# Designing a minibinder against a phage gp6-like head-tail connector protein

The site on this phage gp6-like head-tail connector protein posed a problem of mixed chemistry. Along a helical stretch, small and branched nonpolar side chains lay among acidic and polar ones, so a binder had to cover greasy surface while leaving the neighbouring groups access to water or to new partners. Every structure and outcome described here was computed, and none was measured in a laboratory.

Target sequence: MATTADQVLSDIKSYLHITWQDENTDKNLTGFINRGMARLQKTAGASLDFTVEDLPRELLFDYVRYANSQALEMFEKNFESELVSLHIEYQANSVDNSGGETTP

Starting binder sequence: SLMIRRAKRTIRRKARLTKIYIAILLAAGSKHKKEIREALRLIKEIQKGANDPKASYEDLEALYARLMKIMTVLYYIQ

This is the structural model for those sequences.
């Protein structure tokens, strides 16, 4: 099952130190979350689980932090090696996990 | 210590996954033989060091950082 933005929104707000309720903030962050998940899954070539404490979630949280600060160009630069590591891990694991025919 | 052994095991696993990825690149027809040869050399050093109780984690981490620099180049020039 695919991760939805509402499954991570509360934790992302905590990561960004947002302690109040605001519908416009939630809508903006949801947009960033959806774009971040799409971007990271494109790199991996697979569906990712962003609810697990692992690299996909770490990258998503920082993607949203950079997007929220209007610095998204710097995300790609600052996390280049982590993005490549994400790609390598998911391509290699697909092959290693019994033939590489399964699309996560 | 237990933390160091787990960290060495993690680097060993990452090196193994990188070797599988290089096999994928070769099967796809990659012609970047110099970069691939150096990456495979680093993988062998990492695997050897990960099994050596005297090898420091800092040395293994430095080797892995060098490996990922090459893999980042390979990723973009495909």
């Amino acid at each position: 099952m695919a991760t939805t933005a509402d499954q991570v929104l509360s934790d992302i707000k905590s990561y960004l130190h947002i302690t109040w309720q605001d519908e416009n903030t939630d809508k903006n962050l949801t947009g960033f979350i959806n774009r971040g998940m799409a971007r990271l899954q494109k790199t991996a070539g697979a569906s990712l689980d962003f609810t697990v404490e692992d690299l996909p979630r770490e990258l998503l949280f920082d993607y949203v932090r950079y997007a929220n600060s209007q610095a998204l160009e710097m995300f790609e630069k600052n996390f280049e090696s982590e993005l490549v590591s994400l790609h390598i891990e998911y391509q290699a694991n697909s092959v290693d996990n019994s033939g590489g025919e399964t699309t996560p | 210590s237990l933390m160091i052994r787990r960290a060495k095991r993690t680097i060993r696993r990452k090196a193994r996954l990188t070797k599988i990825y290089i096999a994928i690149l070769l099967a796809a027809g990659s012609k970047h033989k110099k970069e691939i040869r150096e990456a495979l050399r680093l993988i062998k050093e990492i695997q050897k060091g990960a099994n050596d109780p005297k090898a420091s984690y800092e040395d293994l981490e430095a080797l892995y950082a060098r490996l990922m620099k090459i893999m980042t180049v390979l990723y973009y020039i495909q």

The 78-residue binder met the site with helices 1 and 3. On helix 1, R13 and R16 formed salt bridges with target E89 and D96, while L17, I20, Y21 and I24 lay along the target from H87 to D96. On helix 3, M68, M71, T72, Y75 and Y76 faced the stretch from target E80 to I88. All changes were in the binder, and residues numbered 80 or above belong to the target. Each candidate was made from and compared with the parent sequence, the best design up to that point.

## The periphery and the helix 1 face

For the M3→R/L40→S candidate, the interface was predicted to bind better. Neither position 3 in helix 1 nor position 40 in helix 2 held a steady contact with the target before or after, so the contacts did not explain the gain. Both changes entered the parent sequence.

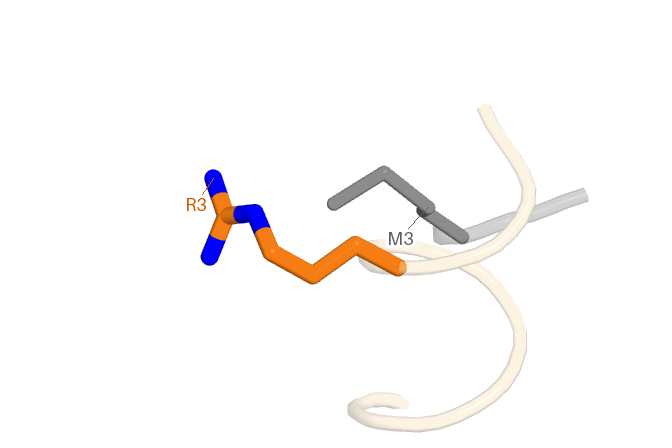
M3→R, with the old side chain gray and the new one orange; target residues, blue in close-ups, were too distant to draw. Here and below, any dashes link polar atoms that lie close in one sampled model; the description keeps to bonds found in a majority of the models.

The computed verdict on A23→Q/I24→M/Y64→H was that it made little difference. In helix 1, M24 rested against target Q91 and V95 as isoleucine had, suggesting that a flexible nonpolar chain could do the same job. Position 23 made no lasting contact, and H64 in helix 3 lost the tyrosine's faint touch on target S85. The parent sequence stayed.

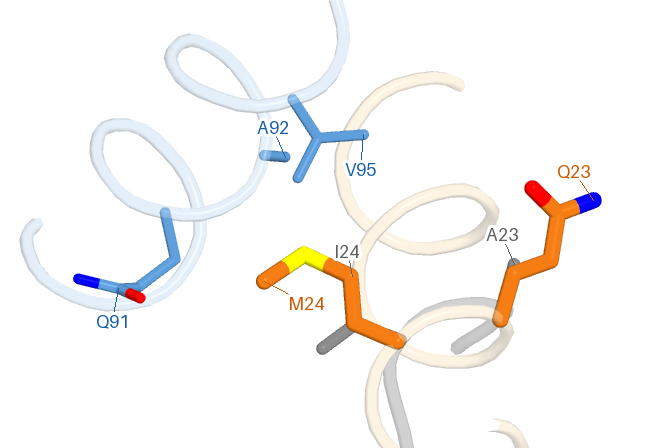
I24→M and A23→Q beside target Q91, A92 and V95.

Introduced into the parent sequence, R13→K/I20→L/Y75→S produced a large loss in predicted binding, and the binder could no longer be placed reliably. R13 had only grazed target E89 in this parent, but I20 had covered A92, V95 and D96, and Y75 on helix 3 had lain against V84 and H87. Removing the ring or moving the isoleucine's branch could each have spoiled the fit. None of the changes was kept.

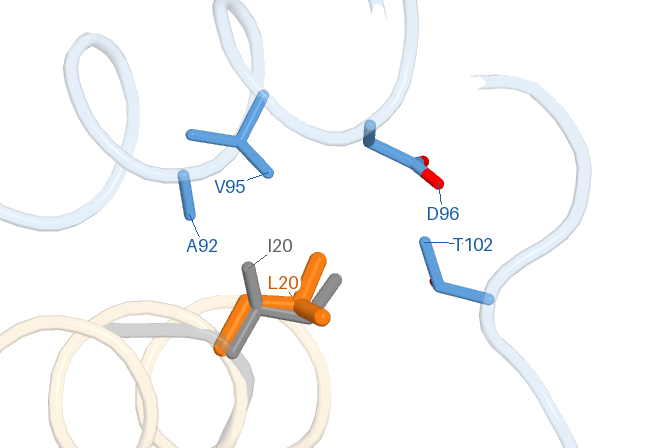
I20→L, laid onto the earlier design's pose, with target A92, V95 and D96.

## Helix 3 near target E80, and the supporting scaffold

Following K48→A/Y76→K, the complex showed impaired binding in the prediction, and the candidate was dropped. Y76 had leaned on target E80; K76 kept that contact and added a salt bridge. Position 48 in helix 2 had no steady partner either way. An exposed ion pair competes with water and may not have repaid the loss of a broad ring, although K48→A could also have contributed.

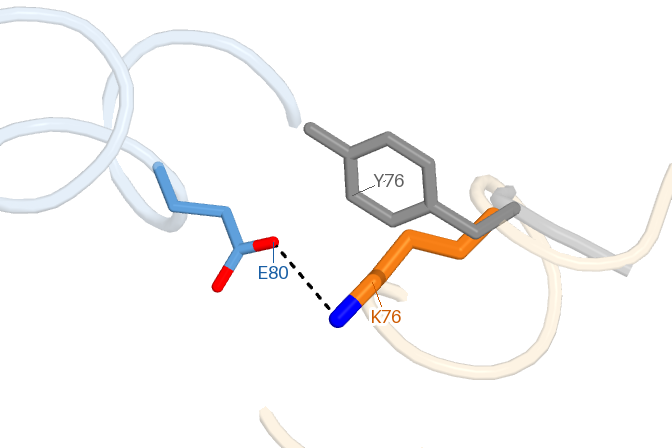
Y76→K next to target E80.

For L2→N/E58→A, the modelled interface bound about as well as before. These positions, in helices 1 and 3, engaged the target with neither their old nor their new side chains, consistent with that result. The parent sequence was retained.

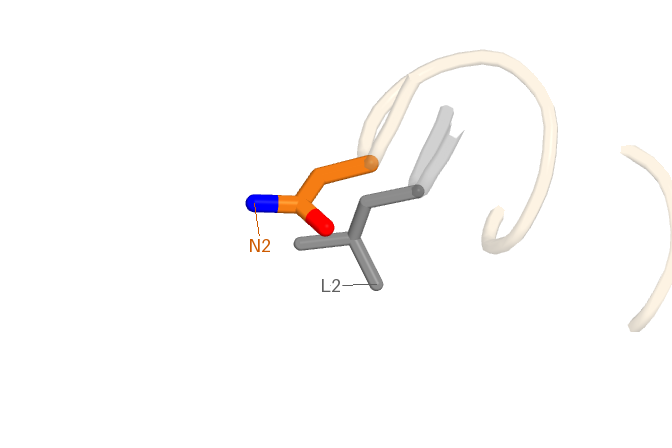
L2→N, with no target residue near enough to draw.

The prediction judged K44→E/V73→F/I77→V beneficial. Position 44 lay in helix 2, and positions 73 and 77 sat beside interface residues of helix 3, but none contacted the target consistently in either form. Altered charge or helix packing might have helped indirectly. All three changes were carried forward.

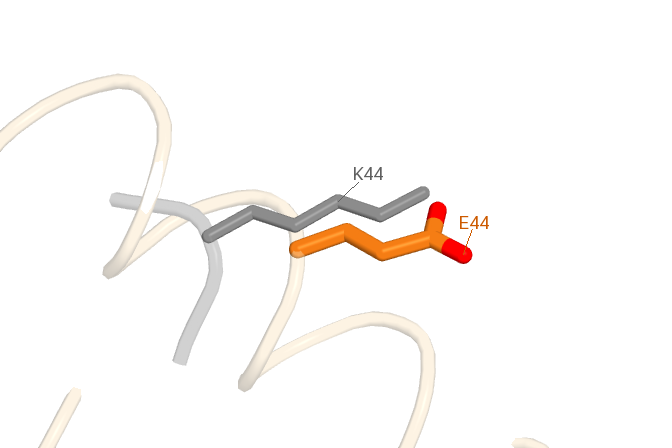
K44→E, with no target residue in drawing range.

Placed in the new parent sequence, Q47→E/E58→K/T72→F brought a steep fall in expected binding and left no dependable bound arrangement. Only T72 had been at the interface, against target E80 and V84. A phenyl ring may have been too bulky for the threonine's place, though the charge changes in helices 2 and 3 could not be excluded. The candidate was discarded.

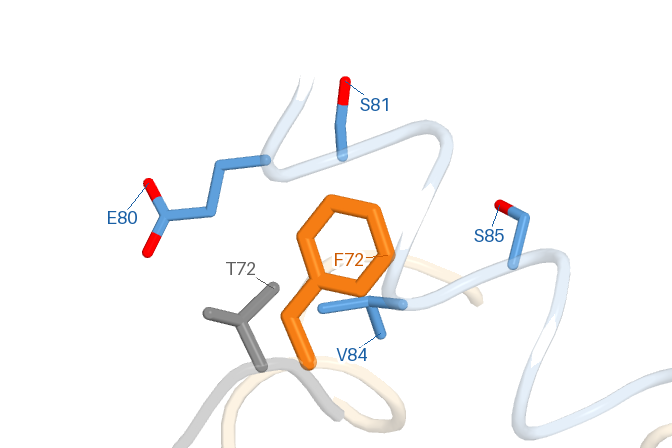
T72→F among target E80, S81, V84 and S85.

## The target surface from H87 to D96

After R16→K/Y64→N, the complex showed essentially unchanged predicted binding. K16 lost the arginine's salt bridge to target D96, and N64 lost a marginal contact with S85. Elsewhere, binder M68 and M71 picked up target S81 and S85 respectively, while I24 left Q91 and T72 left E80 and V84. The salt bridge therefore seemed dispensable, or was offset by the repacking. The parent sequence stood.

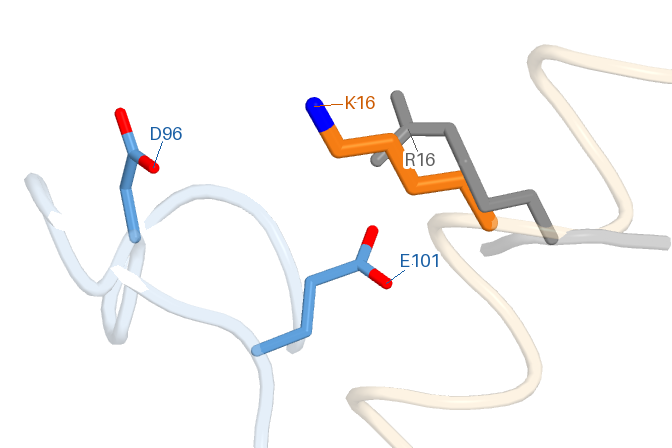
R16→K with target D96 and E101.

The Y21→H/Y75→R/Y76→W interface was predicted to bind far worse, and its geometry became uncertain. Y21 had hydrogen-bonded to target H87 while nestling against H87, I88 and Q91. Y75 had covered V84 and H87, and Y76 by now both touched and hydrogen-bonded to E80. Tyrosine combines a flat packing surface with a hydroxyl, which plausibly suited this partly polar patch. With three replaced together, no single change could be blamed, and none was adopted.

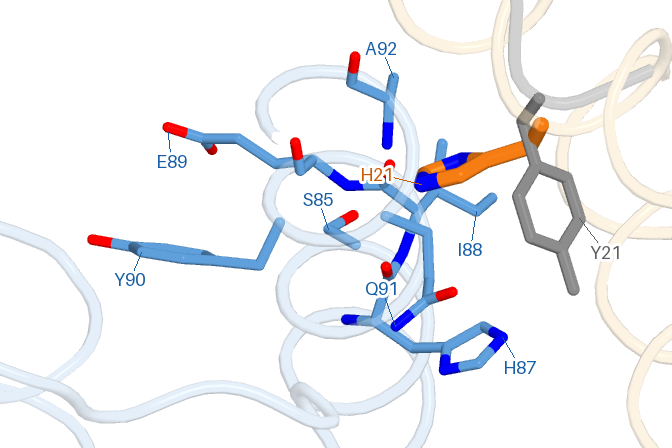
Y21→H, overlaid on the earlier design's pose, near target H87, I88 and Q91.

The modelled verdict on R16→K/Y21→I was strongly detrimental, with no trustworthy placement of the binder. The parent had used R16 to pair with target D96 and Y21 to engage H87, I88 and Q91. Since R16→K had been tolerated alongside Y64→N, Y21→I was the likelier cause: isoleucine has neither the ring's reach nor a hydroxyl for H87. The parent sequence was kept.

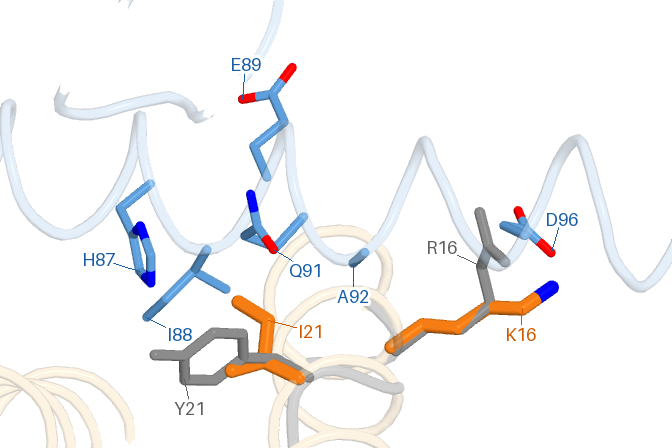
Y21→I and R16→K, laid onto the earlier design's pose, with target H87, I88, Q91 and D96.

Added to the parent sequence, I20→W/I24→L produced a large drop in computed binding, and no convincing complex emerged. The two isoleucines, a helical turn apart, had shared target V95, with I20 also meeting A92 and D96 and I24 meeting Q91. Tryptophan may have crowded this close approach, but the leucine's effect was not isolated. Both isoleucines stayed.

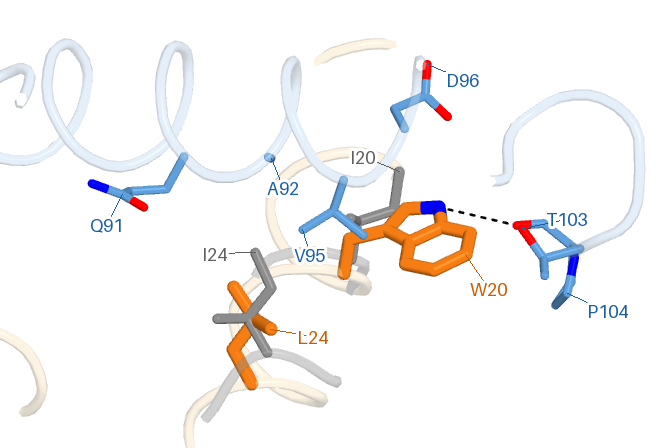
I20→W and I24→L facing target Q91, A92, V95 and D96.

Following I24→Y/Y64→R/Q78→M, predicted binding was severely impaired. Y24 merely brushed target V95, where isoleucine had sat against both Q91 and V95. R64 lost the slight contact with S85, and M78, in the terminal loop, gained only a glancing one with H87. A rigid ring fitting poorly at position 24 was a reasonable inference, though not a separately tested one. The candidate was set aside.

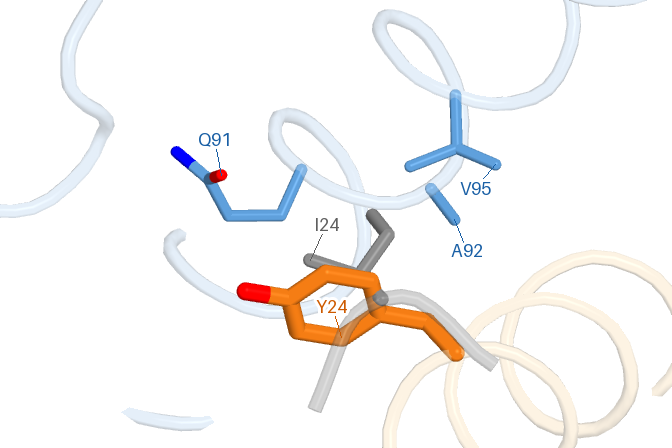
I24→Y opposite target Q91, A92 and V95.

## Helices 1 and 3 along target S81 to V95

For A23→Q/L60→A, the interface was expected to bind better. Neither position, in helices 1 and 3 respectively, had a steady target partner before or after. However, binder K14 gained a hydrogen bond to target S85, M68 settled against S81, and T72 withdrew from E80 and V84, suggesting that the helices had reseated. A23→Q had earlier appeared in a neutral combination, but in different company, so the credit could not be divided. Both changes joined the parent sequence.

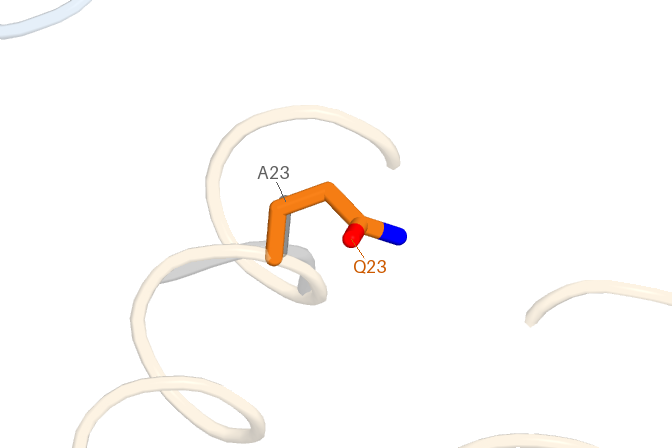
A23→Q, with no target residue close enough to appear.

The prediction found T18→I/M68→Q detrimental. Position 18 in helix 1 skimmed target I88 with either side chain. In helix 3, methionine's packing against S81 gave way to glutamine's light touches on S81 and S85. An amide costs more to remove from water and found no hydrogen bond to the target here, which may explain part of the loss. Neither change was retained.

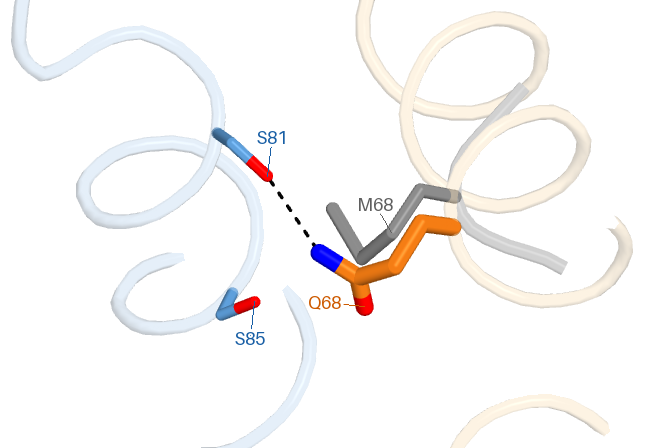
M68→Q beside target S81 and S85.

Introducing M68→T/M71→W/Y75→K caused a large loss of modelled binding and left the binder's position unresolved. In the parent, M68 had met target S81, M71 had met I88, and Y75 had covered V84 and H87. Shortening one side chain, enlarging another and charging the third probably disrupted the largely nonpolar face of helix 3. The parent sequence remained.

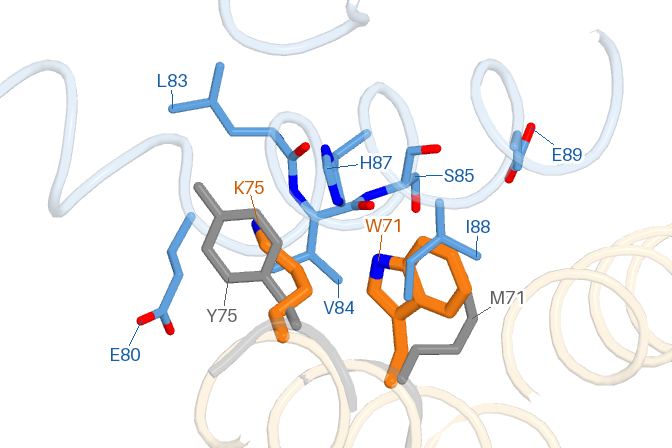
Y75→K and M71→W, set onto the earlier design's pose, near target V84, H87 and I88.

With I24→Q/Q78→H, the complex showed much weaker predicted binding. Q24 still reached target V95 but not Q91, and H78 lost the hydrogen bond that Q78 made to H87 in this parent. Binder K14 also lost its bond to S85, M68 moved from S81 to V84, and T72 returned to E80 and V84. Either change might have undone the earlier reseating, and neither was kept.

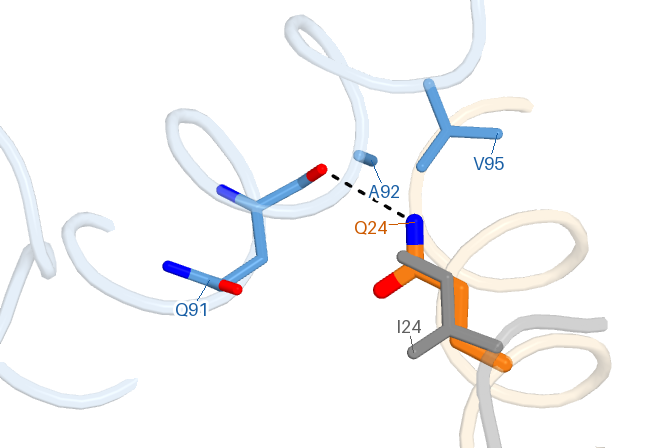
I24→Q with target Q91, A92 and V95.

## The interface as a whole

The best design carried M3→R/A23→Q/L40→S/K44→E/L60→A/V73→F/I77→V. It was predicted to bind far better than the start, with a confidently modelled interface. None of these changes lay at a position in steady contact with the target, so their benefit was presumably indirect.

Final binder sequence: SLRIRRAKRTIRRKARLTKIYIQILLAAGSKHKKEIREASRLIEEIQKGANDPKASYEDAEALYARLMKIMTFLYYVQ

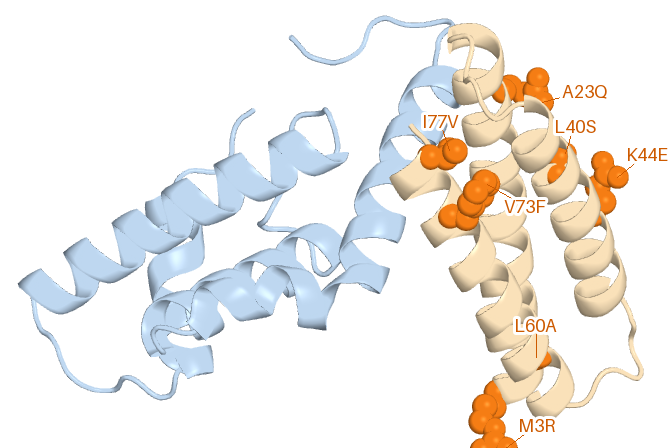
The whole final complex, with the target pale blue, the binder pale orange and side chains that differ from the start as orange spheres.

The predictions favored aliphatic side chains over the target's nonpolar stripe: binder L17 and I20 at A92, I20 and I24 at V95, and M71 at I88, with M68 nearby at S81. Tyrosines suited the mixed surface, with binder Y21 and Y75 around target H87 and Y76 at E80. Polar contacts completed the edge, with binder R13 and K14 at target E89, K14 also at S85, Q78 at H87, and an apparently replaceable R16 at D96.

The predictions thus favored preserving that face, especially Y21, and varying the scaffold around it. Methionine was tolerated at position 24. The things to avoid, all inferred from combined changes, were replacing the interface tyrosines, putting bulky rings at binder positions 20, 24, 71 or 72, and putting polar side chains at 24 or 68.